Tuning an antibody against AlpA

The starting design is an antibody Fv, a pair of heavy and light variable domains, set against a mostly helical patch of the prophage CP4-57 regulatory protein AlpA from Pseudomonadota. Every structure and binding effect here is computed, and none is measured.

Target sequence: MAIWRIDTCKAEAGYRSNASIYNLIRAGLWTKPVPIGQRSVGWPDDEVRALCAARIAGKTDDEIRELVKRLHSKRAELLQAV

Starting design: VH: QVQLQESGPGLVKPSETLSLTCTVSGFSETIYWDHWVRQAPGKGLEWLGVIDPDGDPTYNTPFTSRLTISVDTSKNQFSLKLSSVTAADTAVYYCARLGLYDEYHWGQGTLVTVSS VL: EIVLTQSPDFQSVTPKEKVTITCRASQSASYLLHWYQQKPDQSPKLLIKHADQLASGIPSRFSGSGSGTDFTLTINSLEAEDAATYYCQQDQGNVGTFGQGTKLEIK

In silico complex, binder last:
Amino acid sequence: MAIWRIDTCKAEAGYRSNASIYNLIRAGLWTKPVPIGQRSVGWPDDEVRALCAARIAGKTDDEIRELVKRLHSKRAELLQAV
Amino acid sequence: QVQLQESGPGLVKPSETLSLTCTVSGFSETIYWDHWVRQAPGKGLEWLGVIDPDGDPTYNTPFTSRLTISVDTSKNQFSLKLSSVTAADTAVYYCARLGLYDEYHWGQGTLVTVSS
Amino acid sequence: EIVLTQSPDFQSVTPKEKVTITCRASQSASYLLHWYQQKPDQSPKLLIKHADQLASGIPSRFSGSGSGTDFTLTINSLEAEDAATYYCQQDQGNVGTFGQGTKLEIK
């Protein structure tokens, strides 16, 4: 499991600009980033893959918002599994 | 409790460079956009430009040759420099910060007069 | 570049009436359009974010609608304190341009 920077997230999800990801976060359709430095953030790679899979499966925006809530809640469980 | 405060000279001579700094306090998000906006007396709001979370600036087209926006993250400040000013650059200048989940936070504005 | 055109430029209105202000974008702004109120000698104040979401502390008589290229700000039952200039702003990506403004006065 890795933390991906925004360039990797764009390439994986098929977006050309950072603004695409930022706008999805603001709409609740992408998970909040995790801080990895003073002005640096990233996303767990499993979350990016799950969001891509939801799009591929034709999930609605409301279904993706629920997925985002589930992905956020699972972050605390990652620490317990280590 | 988020506060933005513009600072800099209120009077600038024609052909010189207008320089302003915005100091931010009480802001806790790590992803944000820092904007400069101005308003000439009796006129509407004019967006000048932004610096994004990645430190990349974008300027409104009329200003691309004269405007520089920069950040100093260690001081929680961002700055505007507008070169070769004329009387048409007389305006109230506002700084604003947009958080990823929050509303725009605006400074109170500072009047800059371009005059001999 | 997205150009925002507001209508009307000016409106004189009677208290308690419904007021509608429109903003048209030259290309899609999606839902990333905001409405501001500005009173003389004050900073702009956010009213509506993301086309239709009421900002914190804003009275419920204000509402927004629209997406894409056509957006509307509505004031249901105008109050005297609503006399101000209103601006739409789009912030799609790294752009933050404003409409030209709509001035509301009270009769």
């Amino acid at each position: 499991m890795a933390i991906w920077r925004i360039d990797t997230c764009k390439a994986e999800a098929g977006y050309r600009s950072n603004a695409s990801i930022y706008n999805l976060i603001r709409a609740g359709l992408w998970t909040k980033p995790v801080p990895i430095g003073q002005r640096s953030v990233g996303w767990p790679d499993d979350e990016v893959r799950a969001l891509c899979a939801a799009r591929i499966a034709g999930k609605t925006d409301d279904e993706i918002r629920e997925l985002v809530k589930r992905l956020h809640s699972k972050r605390a469980e990652l620490l317990q599994a280590v | 409790q988020v506060q933005l405060q513009e600072s800099g000279p209120g009077l600038v001579k024609p052909s010189e460079t207008l320089s302003l700094t915005c100091t931010v306090s009480g802001f806790s998000e790590t992803i944000y956009w820092d904007h400069w906006v101005r308003q000439a007396p009796g006129k509407g709001l004019e967006w000048l430009g932004v610096i994004d979370p990645d430190g990349d600036p974008t300027y409104n087209t009329p200003f691309t040759s004269r405007l520089t926006i920069s950040v100093d993250t260690s001081k929680n400040q961002f700055s505007l420099k507008l070169s070769s000013v004329t009387a048409a650059d007389t305006a109230v200048y506002y700084c604003a910060r947009l958080g990823l989940y929050d509303e725009y936070h605006w400074g109170q504005g500072t009047l800059v007069t371009v005059s001999s | 570049e997205i150009v925002l055109t507001q209508s009307p430029d000016f409106q004189s209105v009677t208290p308690k009436e419904k007021v509608t202000i429109t903003c048209r974008a030259s290309q899609s702004a999606s839902y990333l359009l905001h409405w501001y109120q500005q009173k003389p000698d004050q900073s702009p104040k956010l009213l509506i974010k993301h086309a239709d979401q009421l900002a914190s502390g804003i009275p419920s008589r204000f509402s927004g609608s629209g997406s894409g290229t056509d957006f509307t700000l509505t004031i249901n039952s105008l109050e005297a304190e609503d006399a101000a200039t209103y601006y739409c702003q789009q912030d799609q990506g790294n752009v933050g341009t404003f409409g030209q403004g709509t001035k509301l006065e009270i009769k």

Numbering runs sequentially along each chain. Antibody residues are always marked heavy or light, and unmarked residues belong to the target.

At the start, heavy Ile31 and heavy Trp33 in CDR-H1 join heavy Pro53 in CDR-H2 around the target's Tyr22, while heavy Asp54 hydrogen-bonds to Asn18 and Tyr22. In CDR-H3, heavy Leu100 rests on Ile25, Arg26 and Pro33, and heavy Tyr101 lies against Lys32. Light Asp91 in CDR-L3 forms a salt bridge with Arg26.

Problem: A variant puts glycine in place of heavy Thr30, tyrosine in place of heavy Ile31 and isoleucine in place of heavy Leu98. The originals respectively graze Val41, contact Tyr22 and Val41, and graze Arg26. Is this likely to hurt the interaction?

Solution: Yes, it is predicted to hurt, and the starting design stays. No reliable bound structure emerges to show why.

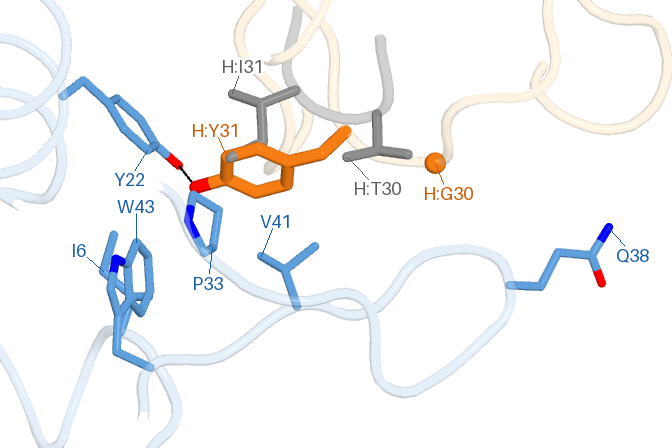
Tyrosine in place of heavy Ile31 and glycine in place of heavy Thr30 near Tyr22 and Val41, with old side chains gray, new ones orange and target residues blue. Dashes in these pictures mark polar contacts in a single prediction; the text counts only contacts that most of the models share.

Problem: Take phenylalanine in place of heavy Ile31, serine in place of heavy Pro53 and arginine in place of heavy Tyr101. The first two originals touch Tyr22, the third Lys32. Is binding diminished?

Solution: Yes, predicted binding is diminished. The variant's placement is uncertain, though arginine near Lys32 could bring charge repulsion.

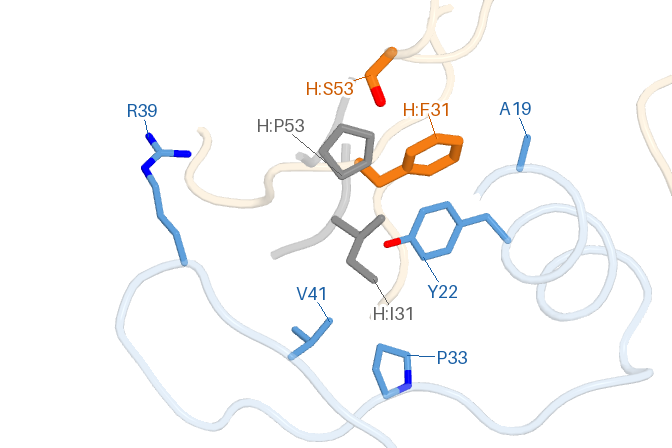
Phenylalanine in place of heavy Ile31 and serine in place of heavy Pro53, near Tyr22.

Problem: Consider tyrosine in place of heavy Asp52, which has no stable contact, serine in place of heavy Pro53 on Tyr22, and aspartate in place of heavy Leu100 on Ile25, Arg26 and Pro33. Gain, loss or wash?

Solution: A large predicted loss. With three substitutions and no trustworthy structure, the cause stays open.

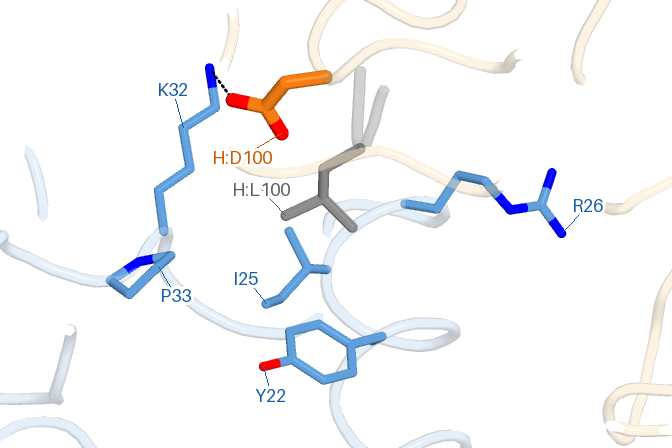
Aspartate in place of heavy Leu100, near Ile25, Arg26 and Pro33.

Problem: This variant has valine in place of light Tyr31, tyrosine in place of light Leu32 and glutamate in place of light His50. The first original lacks a steady contact, and the others brush Arg26. How does binding compare?

Solution: It is predicted to bind about as well as the start and is not kept. The new CDR-L1 tyrosine lies on Arg26 and Ala27 and hydrogen-bonds to the backbone of Asn23 and Ala27, yet the variant shows no net benefit.

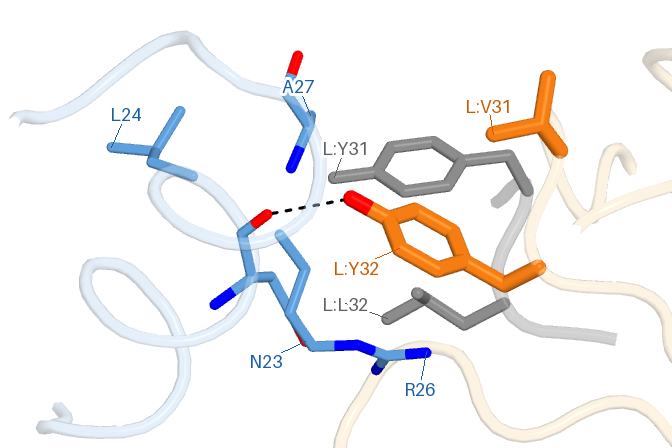
Tyrosine in place of light Leu32 and valine in place of light Tyr31, near Asn23 and Ala27.

Problem: Phenylalanine goes in place of heavy Ile31 on Tyr22 and Val41, glutamate in place of heavy Leu98 at the edge of Arg26, and glutamate in place of light Gln53, which has no regular partner. In brief, what is the predicted consequence?

Solution: Improvement, and all three carry forward in the best design so far. The antibody shifts, the phenylalanine adds Pro33 to its contacts, heavy Glu98 forms a salt bridge with Arg26, and light Glu53 just reaches Lys69. Heavy Asp52 now meets Tyr22, and light His50 hydrogen-bonds to the Arg26 backbone. Charge pairing and fuller packing may both contribute.

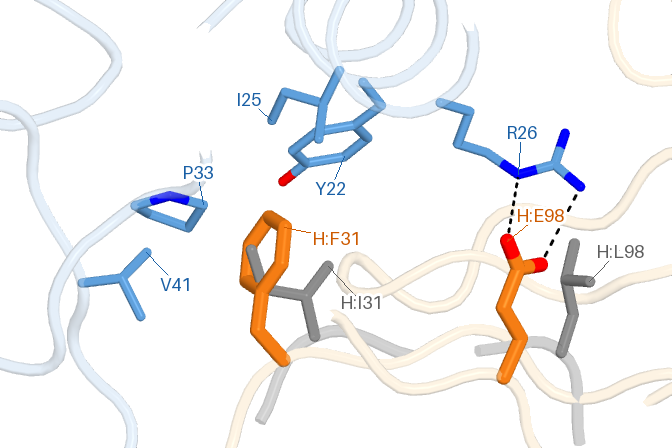
Phenylalanine in place of heavy Ile31 and glutamate in place of heavy Leu98, near Tyr22 and Arg26.

Problem: Would it hurt to have tyrosine in place of heavy Asp52, and serine in place of both heavy Asp102 and heavy Tyr104? The first original touches Tyr22, the second nothing consistently, and the third skims Arg26.

Solution: Yes, it is expected to hurt. The new tyrosine contacts Ala19 and Tyr22, while neither serine engages the target. The ring may be too bulky, or the serines may support CDR-H3 less well.

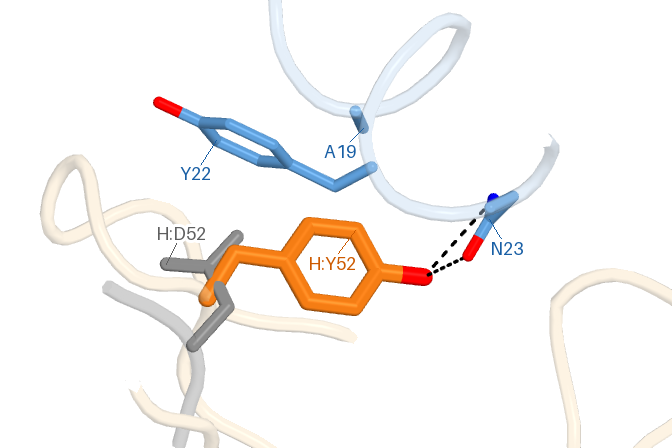
Tyrosine in place of heavy Asp52, near Ala19 and Tyr22.

Problem: Is binding diminished with glutamate in place of heavy Pro53, which leans on Tyr22?

Solution: Yes, predicted binding is greatly diminished, with no dependable bound arrangement. A flexible, charged side chain is probably a poor replacement for proline's rigid, nonpolar ring beside an aromatic.

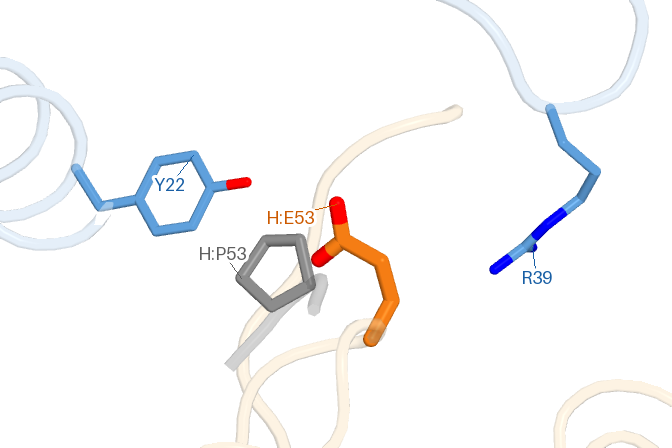
Glutamate in place of heavy Pro53 near Tyr22 and Arg39, overlaid on the earlier design's pose.

Problem: Take glutamate in place of heavy Trp33, arginine in place of light Tyr31 and aspartate in place of light His50. The tryptophan covers Tyr22 and Arg26, the tyrosine meets Ala27, Leu29 and Arg65, and the histidine holds Arg26. Gain, loss or wash?

Solution: A large computed loss. The variant cannot be placed with confidence, plausibly because three contacting rings give way to charges at once.

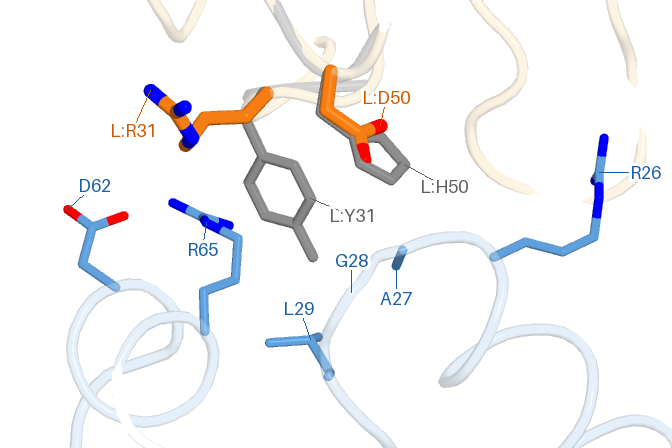
Arginine in place of light Tyr31 and aspartate in place of light His50 near Arg26 and Arg65, overlaid on the earlier design's pose.

Problem: A variant has tryptophan in place of heavy Phe31, arginine in place of heavy Trp33 and leucine in place of heavy Pro53. All three originals touch Tyr22. How does it compare with the best design so far?

Solution: It is predicted to bind far more weakly, and no clear pose emerges. Rebuilding so much around Tyr22 may spoil the fit, and the arginine could repel Arg26.

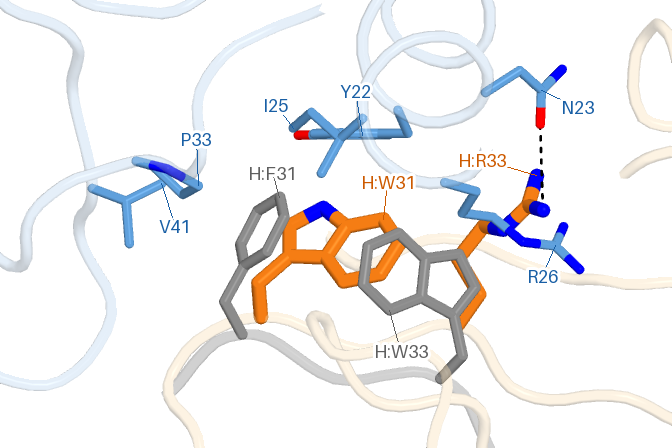
Tryptophan in place of heavy Phe31 and arginine in place of heavy Trp33, near Tyr22 and Arg26.

Problem: Threonine goes in place of heavy Asp54, which hydrogen-bonds to Asn18 and Tyr22, valine in place of heavy Tyr101 on Lys32, and arginine in place of heavy Tyr104, which skims Arg26. Briefly, what is the predicted consequence?

Solution: Decline, and a steep one. Lost hydrogen bonds or added positive charge could be responsible, but there is no reliable structure to check.

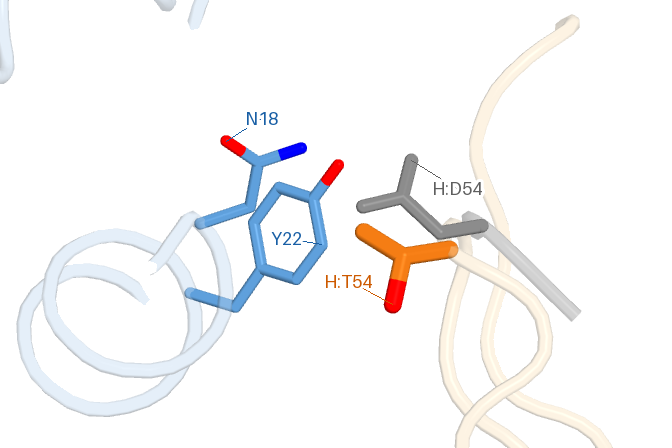
Threonine in place of heavy Asp54 near Asn18 and Tyr22, overlaid on the earlier design's pose.

Problem: Heavy Asp52 sits against Tyr22. Is histidine in its place likely to hurt?

Solution: Yes, it is predicted to hurt badly. The histidine touches Ala19 instead, and light Asn94 loses a hydrogen bond to Arg26. This spot seems to prefer a small acidic side chain to a ring.

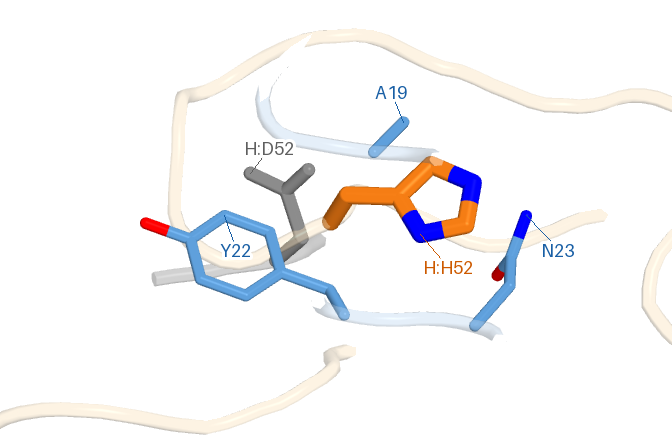
Histidine in place of heavy Asp52, near Ala19 and Tyr22.

Problem: Consider methionine in place of heavy Thr30, phenylalanine in place of heavy Pro53 and glutamate in place of heavy Tyr101. The originals contact Gln38, Tyr22 and Lys32 respectively. Is binding diminished?

Solution: Yes, modelled binding is diminished. The methionine reaches Arg39 and Val41, the phenylalanine keeps Tyr22, and the glutamate pairs with Lys32. However, heavy Asp52 leaves Tyr22 and heavy Asp54 loses its bond to Asn18, so disturbing CDR-H2 may outweigh the additions.

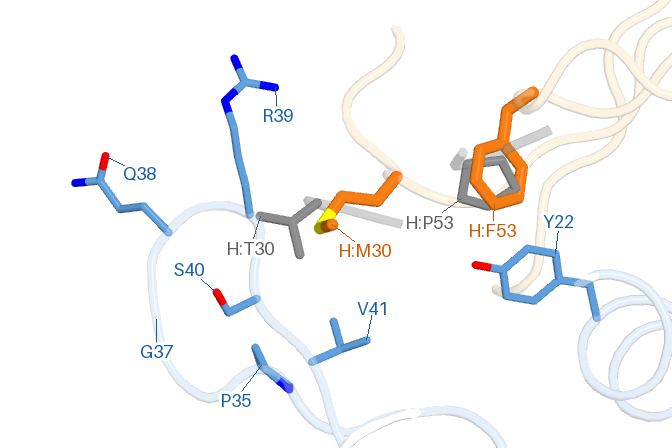
Methionine in place of heavy Thr30 and phenylalanine in place of heavy Pro53, near Tyr22, Arg39 and Val41.

Problem: Lysine goes in place of heavy Glu98, which pairs with Arg26, arginine in place of light Ser30, which grazes Arg65, and asparagine in place of light His50, which bonds to the Arg26 backbone. Gain, loss or wash?

Solution: A large predicted loss. The asparagine keeps the backbone bond, and the arginine pairs with Asp61 but sits near the like-charged Arg55. The lysine finds no partner, making the broken Arg26 salt bridge a likely contributor.

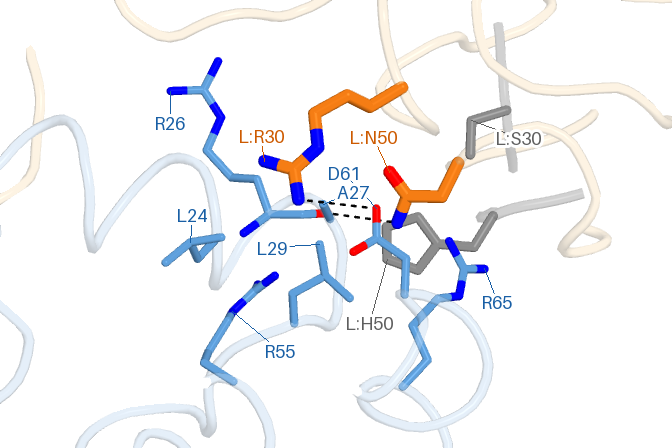
Asparagine in place of light His50 and arginine in place of light Ser30, near Arg26, Arg55 and Asp61.

Problem: This variant has isoleucine in place of heavy Thr30 on Gln38, tryptophan in place of heavy Asp52 on Tyr22, and tyrosine in place of light Ser30 at the fringe of Arg65. How does binding compare?

Solution: It is predicted to be far weaker. No convincing pose appears, though crowding at heavy position 52 would fit the other ring substitutions there.

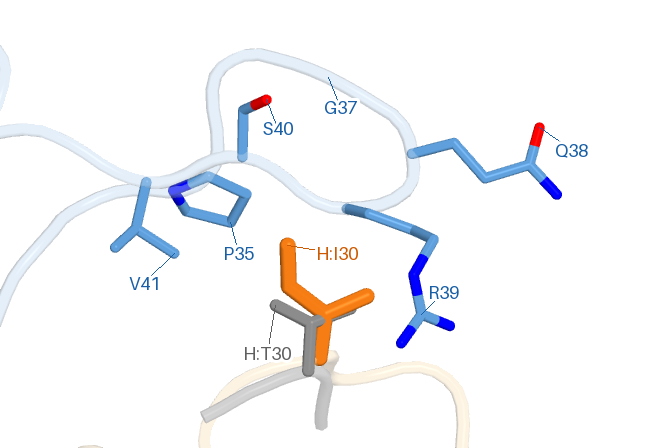
Isoleucine in place of heavy Thr30, near Gln38, Arg39 and Val41.

Problem: Isoleucine goes in place of heavy Glu29, a CDR-H1 residue without a stable target contact. In brief, what is the predicted consequence?

Solution: Improvement, and a large one, making this the best design so far. The isoleucine meets Pro35, heavy Thr30 gains a backbone hydrogen bond with Gln38, and heavy Phe31 and heavy Trp33 reach Ile25, although heavy Leu100 loses a backbone bond to Lys32. Trading a charge for a nonpolar group may help the whole loop settle.

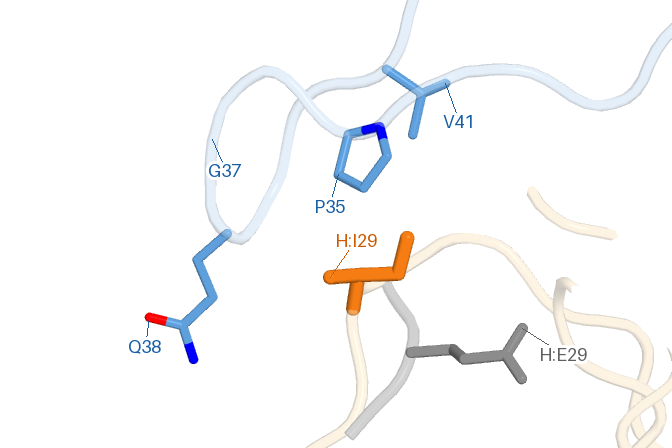
Isoleucine in place of heavy Glu29, near Pro35 and Gln38.

Problem: Is aspartate in place of heavy Leu100, which now rests on Pro33, likely to hurt?

Solution: No, predicted binding stays about the same, and the leucine is retained. The aspartate forms a salt bridge with Lys32, perhaps offsetting the contacts that CDR-H1 loses with Pro35, Gln38 and Arg39.

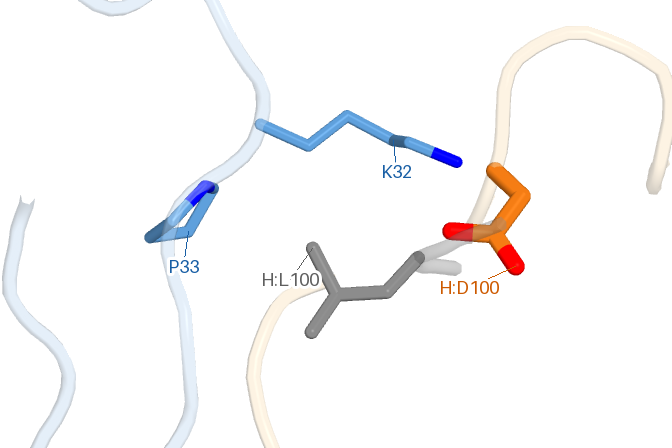
Aspartate in place of heavy Leu100, near Lys32 and Pro33.

Problem: Take isoleucine in place of both heavy Phe31 and heavy Leu100, and phenylalanine in place of light Tyr31. The first original touches Tyr22, Ile25, Pro33 and Val41, the second Pro33, and the third Asp62 and Arg65. Is binding diminished?

Solution: No, predicted binding is enhanced, and all three carry forward. Heavy Ile31 touches only Tyr22, heavy Ile100 spans Ile25 and Pro33, and light Phe31 lies on Leu29 and Arg65. Heavy Tyr101 gains contacts with Lys32 and Pro33, including a hydrogen bond to the latter's backbone. CDR-H1 lets go of Pro35 and its bond to Gln38, so better seating of CDR-H3 and CDR-L1 may more than compensate.

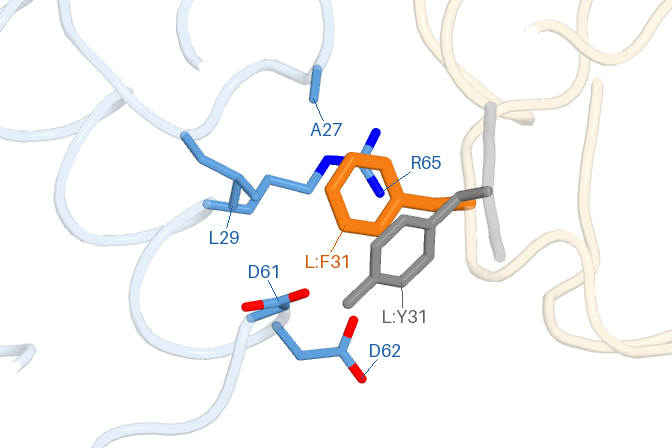
Phenylalanine in place of light Tyr31, near Leu29, Asp62 and Arg65.

Problem: Tryptophan goes in place of heavy Tyr101 on Lys32 and Pro33, tyrosine in place of light Lys49, a framework residue brushing Arg26, and leucine in place of light His50, which contacts Arg26, Ala27 and Arg65. Gain, loss or wash?

Solution: A predicted loss. The tryptophan bonds to the Ile25 backbone and reaches Val68 and His72 but leaves Pro33, the tyrosine makes no steady contact, and the leucine drops the Arg26 backbone bond. Heavy Asp102 also loses its salt bridge to Lys32, and light Asn94 its bond to Asn23. The broader packing probably fails to repay these polar losses.

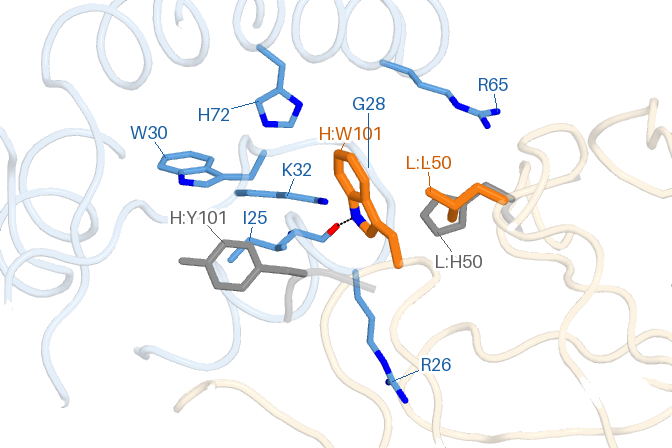
Tryptophan in place of heavy Tyr101 and leucine in place of light His50 near Arg26 and Lys32, with the old binder overlaid on the new pose.

The best design overall is predicted to bind far better than the start. It differs by heavy Ile29, heavy Glu98, heavy Ile100, light Phe31 and light Glu53, while heavy position 31 is back to isoleucine.

Final design: VH: QVQLQESGPGLVKPSETLSLTCTVSGFSITIYWDHWVRQAPGKGLEWLGVIDPDGDPTYNTPFTSRLTISVDTSKNQFSLKLSSVTAADTAVYYCAREGIYDEYHWGQGTLVTVSS VL: EIVLTQSPDFQSVTPKEKVTITCRASQSASFLLHWYQQKPDQSPKLLIKHADELASGIPSRFSGSGSGTDFTLTINSLEAEDAATYYCQQDQGNVGTFGQGTKLEIK

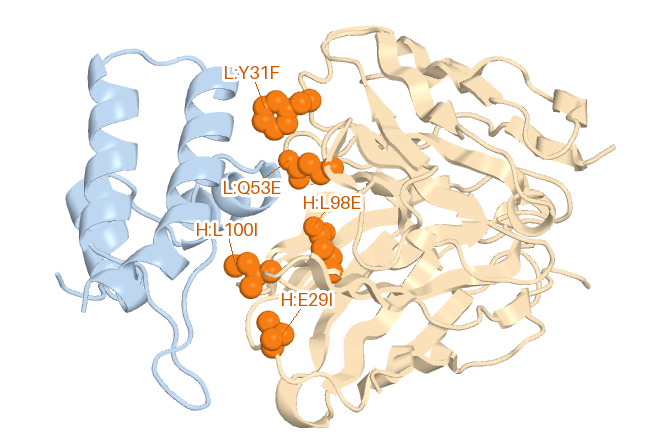
The final complex, with the target pale blue, the antibody pale orange and side chains that differ from the start as orange spheres.

The predictions favor a binder that surrounds Tyr22 with nonpolar side chains, here heavy Ile31, heavy Trp33 and heavy Pro53. Heavy Ile100 and heavy Tyr101 cover Ile25, Lys32 and Pro33, and light Phe31 lays a ring on Leu29 and Arg65. Isoleucine in place of heavy Glu29 is the one gain isolated by a single substitution, although its Pro35 contact does not persist.

Around that core, the predictions favor acids facing the target's positive charges: heavy Glu98 and light Asp91 at Arg26, heavy Asp102 at Lys32, light Asp52 at Arg65, and light Glu53 at Arg65 and Lys69. Light His50 and light Asn94 add hydrogen bonds around Arg26.

The clearest things to avoid are histidine in place of heavy Asp52 and glutamate in place of heavy Pro53. Combined variants also argue, less directly, against other rings at heavy position 52, against replacing heavy Trp33, and against positive charge near Arg26.